# Shaping a minibinder to an IS630 family transposase

The target is an IS630 family transposase from Cysteiniphilum halobium, or possibly one domain of it. The binding site centres on a helix that displays both nonpolar and charged side chains, together with a neighbouring patch from much later in the chain. The binder has 63 residues and four helices.

Target sequence: MLAKKWVLPTKKTTKYSERCHLKRINYLQILRKLVIKGGKDKIVYVDESGFELNTYRPYAWSMKGRKAYGDKAGVRYKRTNLIAAKRGKELLAPYLYEQTTTSHWFNQWLEHSLVKELKPGSTVIMDNAAFHKKDSIREILKKHGHQALFLPPYSPDFNPIEQDFAIMKKKMIYGEYTALEELIKQYGNILE

Starting binder sequence: MTIEELERASDEELARAAVKFIRELIREGVIDIEALSDKEIIAKVRKLFKGDPVFERAFERLR

Computed backbone of the complex, before any changes:
Amino acid sequence: MLAKKWVLPTKKTTKYSERCHLKRINYLQILRKLVIKGGKDKIVYVDESGFELNTYRPYAWSMKGRKAYGDKAGVRYKRTNLIAAKRGKELLAPYLYEQTTTSHWFNQWLEHSLVKELKPGSTVIMDNAAFHKKDSIREILKKHGHQALFLPPYSPDFNPIEQDFAIMKKKMIYGEYTALEELIKQYGNILE
Amino acid sequence: MTIEELERASDEELARAAVKFIRELIREGVIDIEALSDKEIIAKVRKLFKGDPVFERAFERLR
Repeated sequence: MLAKKWVLPTKKTTKYSERCHLKRINYLQILRKLVIKGGKDKIVYVDESGFELNTYRPYAWSMKGRKAYGDKAGVRYKRTNLIAAKRGKELLAPYLYEQTTTSHWFNQWLEHSLVKELKPGSTVIMDNAAFHKKDSIREILKKHGHQALFLPPYSPDFNPIEQDFAIMKKKMIYGEYTALEELIKQYGNILE
Repeated sequence: MTIEELERASDEELARAAVKFIRELIREGVIDIEALSDKEIIAKVRKLFKGDPVFERAFERLR
């Protein structure tokens, strides 16, 4: 029985799934070869995350088990974005900004911030976000002796920096920090 | 395993290949997954491919 071609489809789901898992396997095979040849210290993950900053934590009014807190009148969450890279357990080139991430802005950060912290022959891994101009990113990295590797679609679990963002968001909500910059500095040892 | 081999693999072959490949990646330090037993590795591999109906079906047949 030729079970490898026998998938119970919805027409869309079957075709899409076959492409996705093959791309995931292929990505992992490429990553394996890169790690074996150059070591883990040449592998750098990049991502962006939005942080909602509140002058007071949502629980400030409720005070630990009092009646339900709510948004205080006039308190507004300030949206701040963090872009950063991860190499092993190191946080590289963290940068806070409030504007929408564009390809031009990303490329400026990439070339003028991240590249300075890369070891020779590094591979920079990132998602397939729509603002990424893949050819320009490849050209920038190649110019500095590096390369790009893009994550397969729908593969957030393959980007370990997402866990660091989740930890930072928890610390921002439940920790006693005066500013996001201070939190990032303590977490990653790197400011600007 | 090549892409052509993956396209021809049965569900069981695909599941076994995925587990073997992830186990190799863990041993080589390419990915960090803490596991104590083969069952735990299989469970973590299923989690990595969660939501992929081809792999979910394949792991149902891995026994």

All structures and effects on binding described here are computed, and none has been measured in the laboratory. Each variant is built from, and compared with, the best design so far, called the working design.

## The second helix and its surroundings

The first variant, L25I with E56L, is likely to be detrimental to binding. In the starting design, binder Leu25 lies against target Leu28 and Arg32, while Glu56, in the fourth helix, has no lasting contact. The variant cannot be placed reliably on the target. Branching near the backbone may suit position 25 poorly, but either substitution could be responsible.

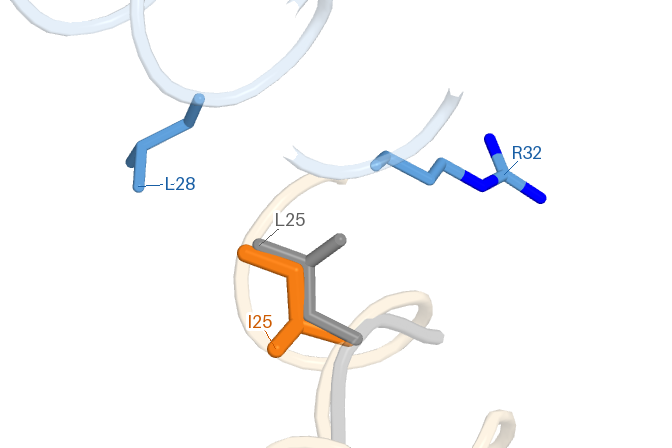
L25I, overlaid on the earlier pose beside target Leu28 and Arg32, with the old side chain gray, the new one orange and target residues blue. Throughout, dashed lines are the polar contacts of just the one model drawn; the text follows the consensus of the predictions, so the two can differ.

For E7Y with V30F, the predicted result is that binding deteriorates. Binder Glu7, in the first helix, touches target Leu22, and Val30, in the loop after the second helix, nestles among target Leu31, Arg32 and Val35. With aromatic rings at both positions, no dependable pose emerges, and their effects cannot be separated.

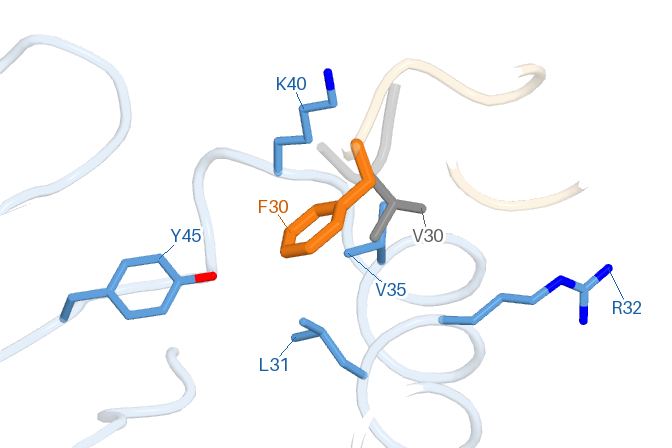
V30F near target Leu31, Arg32 and Val35.

What L48E is expected to do to binding is reduce it. Leu48, in the binder's third helix, rests against target Asp157, and its replacement leaves the pose uncertain. Glutamate would bring one negative charge close to another, so repulsion is a plausible cause.

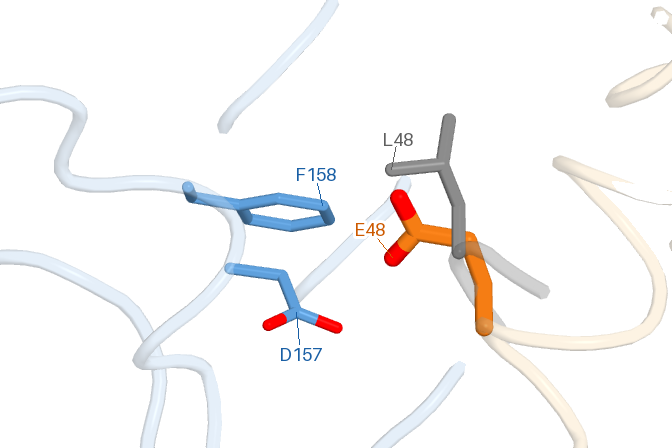
L48E, overlaid on the earlier pose, with target Asp157 and Phe158.

Relative to the working design, V30Y gives a poorer predicted binder. The model again fails to settle on a pose, this time with only position 30 changed. The space that valine occupies beside target Leu31 and Val35 may not accommodate a large ring with a polar tip.

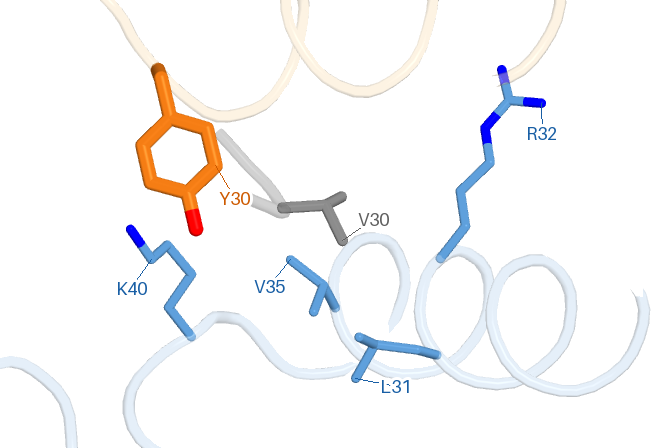
V30Y near target Leu31, Arg32 and Val35.

F21L with V30M is likely to harm binding. Phe21, in the binder's second helix, covers target Ile25, Leu28 and Gln29, but the variant's placement is too uncertain to show new contacts. Every larger residue tried at position 30 accompanies a loss, which suggests crowding there, although this pair does not isolate methionine.

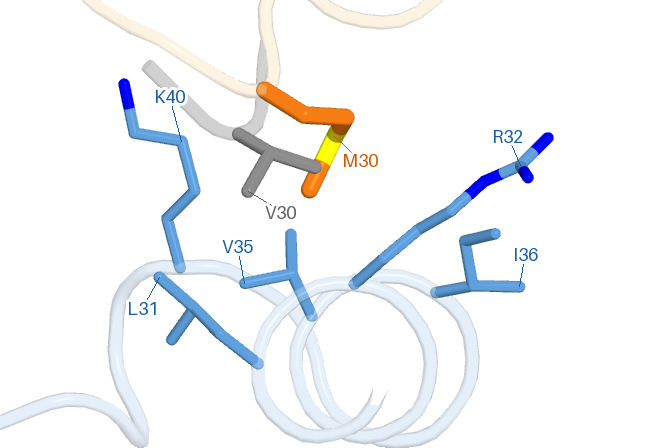
V30M, overlaid on the earlier pose, with target Leu31, Arg32 and Val35.

With S10F, the prediction is that binding worsens. Binder Ser10, in the loop preceding the second helix, makes no persistent target contact, yet the variant has no trustworthy pose. The contacts do not explain this; serine may help shape the start of the helix.

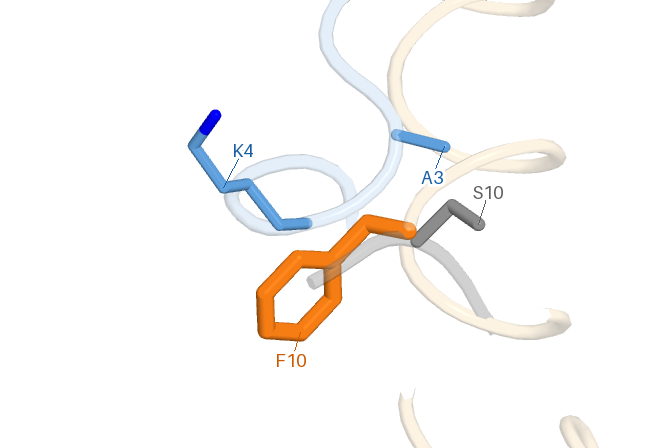
S10F, overlaid on the earlier pose, with target Ala3 and Lys4.

The modelled effect of L25W is to weaken binding. Leucine's fit against target Leu28 and Arg32 gives way to an unresolved pose. Since both tryptophan and isoleucine feature in poorer variants, leucine's particular shape may matter here. The starting sequence remains the working design.

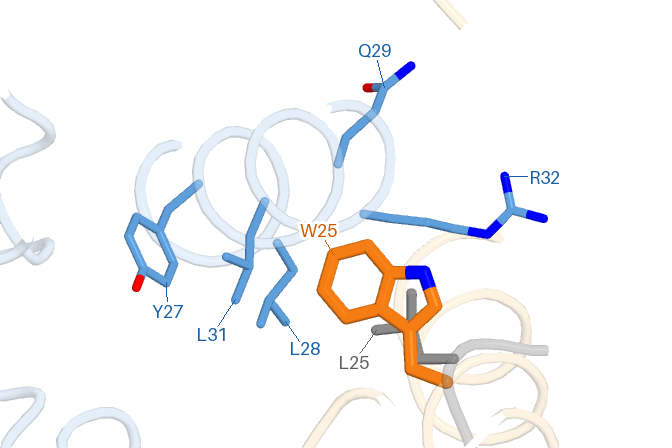
L25W near target Leu28, Leu31 and Arg32.

## The third helix and the loop before it

L48V with F55M makes a roughly equivalent binder in the prediction. Binder Val48 exchanges leucine's contact with target Asp157 for one with Phe158, and forms a backbone hydrogen bond to Arg24. In the fourth helix, Met55 keeps phenylalanine's contact with target His21 but loses Ile25. Gains and losses may cancel, and neither substitution is retained.

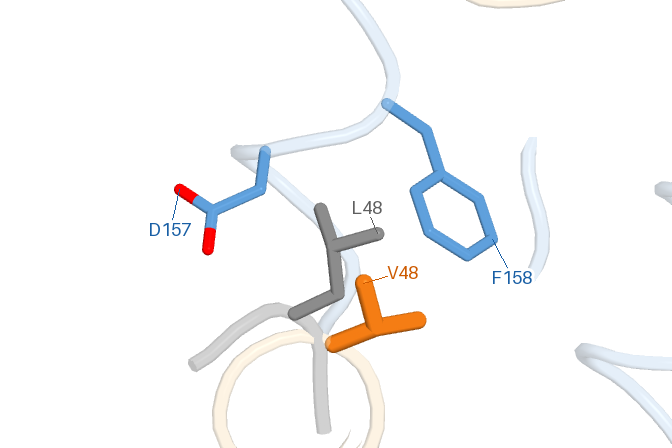
L48V beside target Asp157 and Phe158.

K47L is likely to be neutral for binding. Binder Lys47 only grazes target Asp157, whereas leucine sits against it. Binder Phe49 also gains contact with target His21, and Lys50 a backbone hydrogen bond to Arg24. These additions bring no clear benefit, perhaps because leucine offers an acidic neighbour little, and the working design is unchanged.

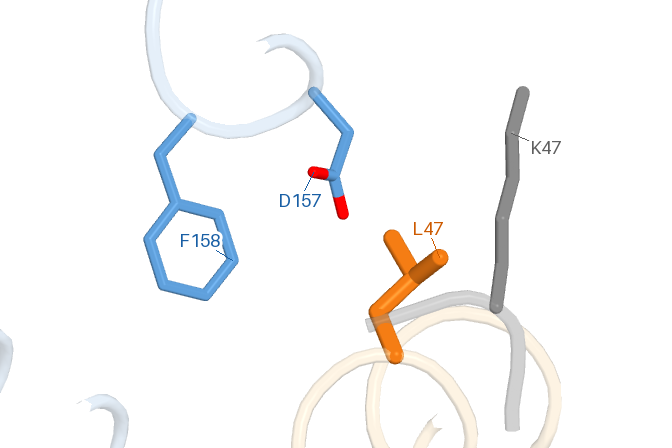
K47L beside target Asp157 and Phe158, with the old binder overlaid on the new pose.

For I31F, the computed outcome is that binding improves. Ile31, in the binder's loop, has no stable contact, while phenylalanine reaches target Phe158, plausibly extending the nonpolar interface. The pose also shifts: binder Leu14 gains target Leu22 and Ile25, Leu6 moves from those residues to Asn26, and Leu25 loses target Leu28. The benefit may owe something to this reseating. The variant becomes the working design.

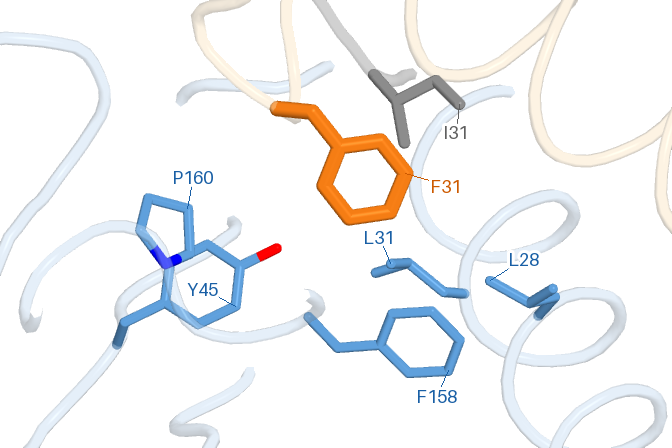
I31F with target Leu28, Leu31, Tyr45, Phe158 and Pro160.

## The binder face along the target helix

F21L, now made alone, is predicted to improve binding. Leucine keeps the ring's contacts with target Leu28, Gln29 and Arg32, giving up Ile25. Binder Leu6 regains Ile25, Ile3 meets target Tyr16, and Glu7 hydrogen bonds to the Tyr16 backbone. Binder Lys20 no longer approaches the like-charged target Arg32, though Asp52 loses a hydrogen bond to His21.

The smaller side chain may let the helices settle together better. Its earlier showing could therefore reflect the accompanying V30M or the absence of Phe31. F21L is carried forward.

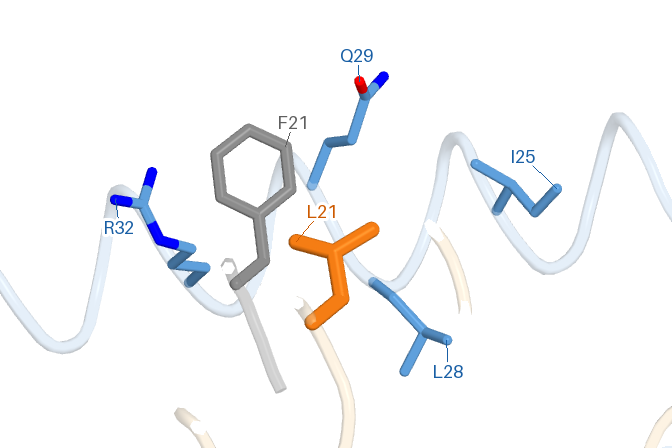
F21L with target Ile25, Leu28, Gln29 and Arg32.

F49R yields a far poorer predicted binder. Phe49, in the binder's third helix, lies against target His21, Arg24, Ile25 and Leu28, with a backbone hydrogen bond to His21. Arginine maintains none of these contacts, and the binder adopts a different pose. The ring appears to be an anchor, whose place a positive charge near Arg24 cannot fill. Phe49 stays.

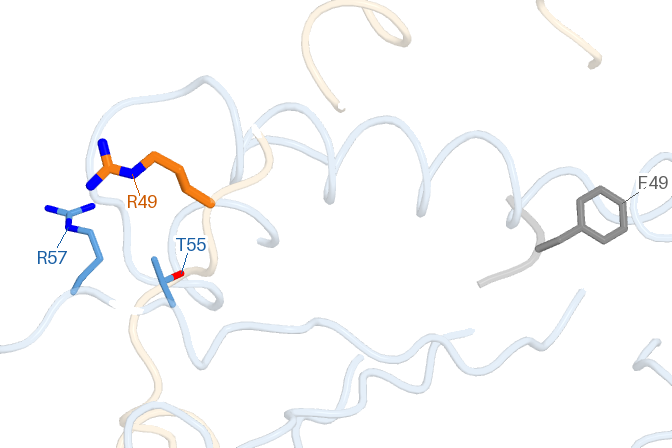
F49R with target Thr55 and Arg57, the old binder overlaid on the new pose.

A17L with K47R is likely to benefit binding. Binder Ala17, in the second helix, has no regular contact, but leucine reaches target Ile25 as binder Leu6 loses it. Arg47 brushes target Asp157, which lysine does not engage in the working design. Nonpolar coverage and charge attraction could each contribute, and both substitutions are kept.

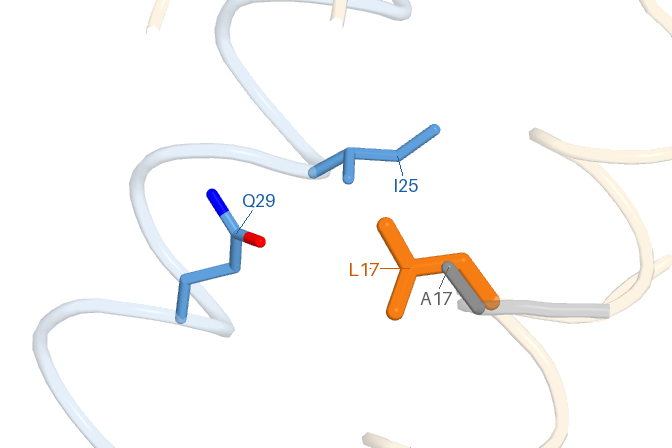
A17L near target Ile25 and Gln29.

With L6M and V54T, predicted binding improves. In the binder's first helix, flexible Met6 retains leucine's contact with target Asn26 and adds Ile25. Position 54, in the fourth helix, has no consistent contact as valine or threonine. Binder Lys50 and Asp52 gain hydrogen bonds to target Arg24 and His21, respectively, replacing backbone bonds from Leu48 and Phe49, while Leu25 loses contact with target Leu28. Credit cannot be apportioned, and both substitutions enter the working design.

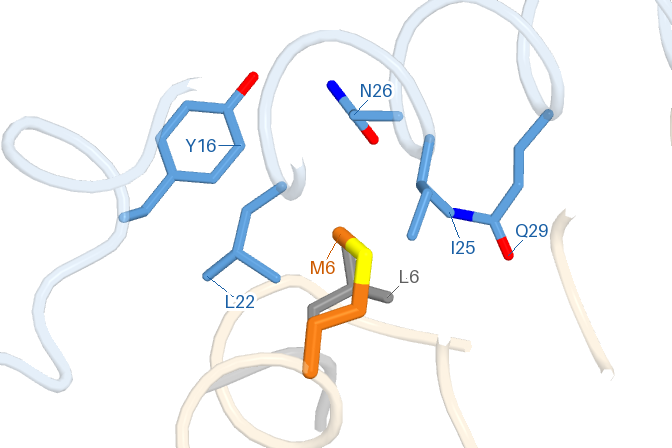
L6M with target Leu22, Ile25 and Asn26.

The expected effect of E12R with V19I is reduced binding. Both positions lie in the binder's second helix, and neither holds a target contact before or after. The backbone hydrogen bond from binder Lys50 to target Arg24 disappears, but the contacts do not reveal why. The pair is discarded.

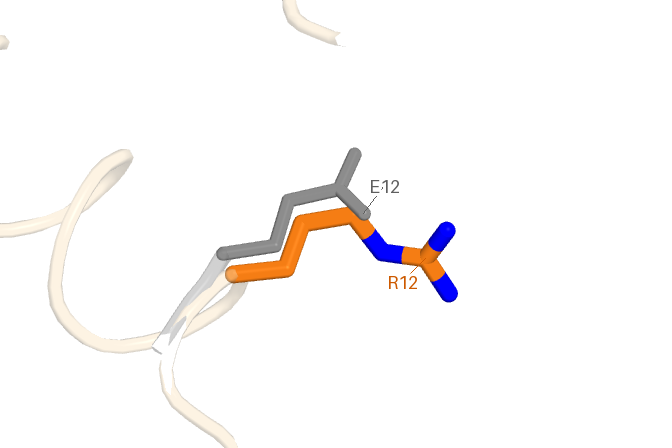
E12R, with no target residue close enough to be drawn.

## The resulting interface

The best design overall carries L6M, A17L, F21L, I31F, K47R and V54T. It is predicted to bind far better than the start, with a confidently modelled interface.

Final binder sequence: MTIEEMERASDEELARLAVKLIRELIREGVFDIEALSDKEIIAKVRRLFKGDPTFERAFERLR

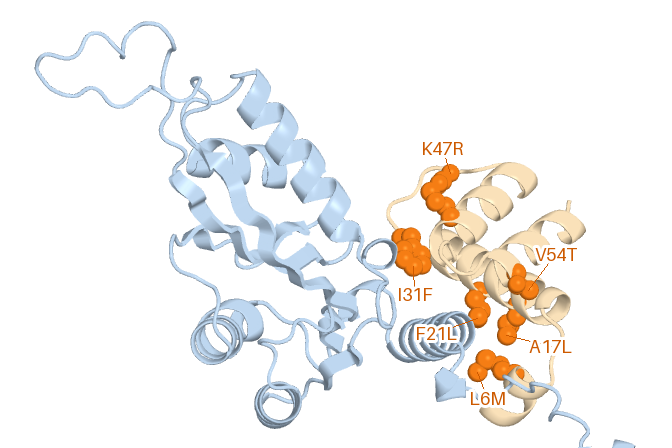
The final complex, with the target pale blue, the binder pale orange and side chains that differ from the start shown as orange spheres.

The predictions favor nonpolar coverage of target Ile25 and Leu28, anchored by binder Phe49 and supported by Met6, Leu14, Leu17 and Leu21. An aromatic residue suits binder position 31, which first reaches target Phe158 and finally rests on Leu28. Beside target Leu31, leucine at binder position 25 and compact valine at 30 are preferred. Acidic residues line the edges in the final model: binder Asp11, Glu24 and Asp32 pair with target Arg19, Arg32 and Lys86, respectively, though these pairings are not tested individually.

The predictions argue against bulky rings at binder positions 10, 25 and 30, an acidic residue at 48 beside target Asp157 and, above all, trading the ring at 49 for arginine.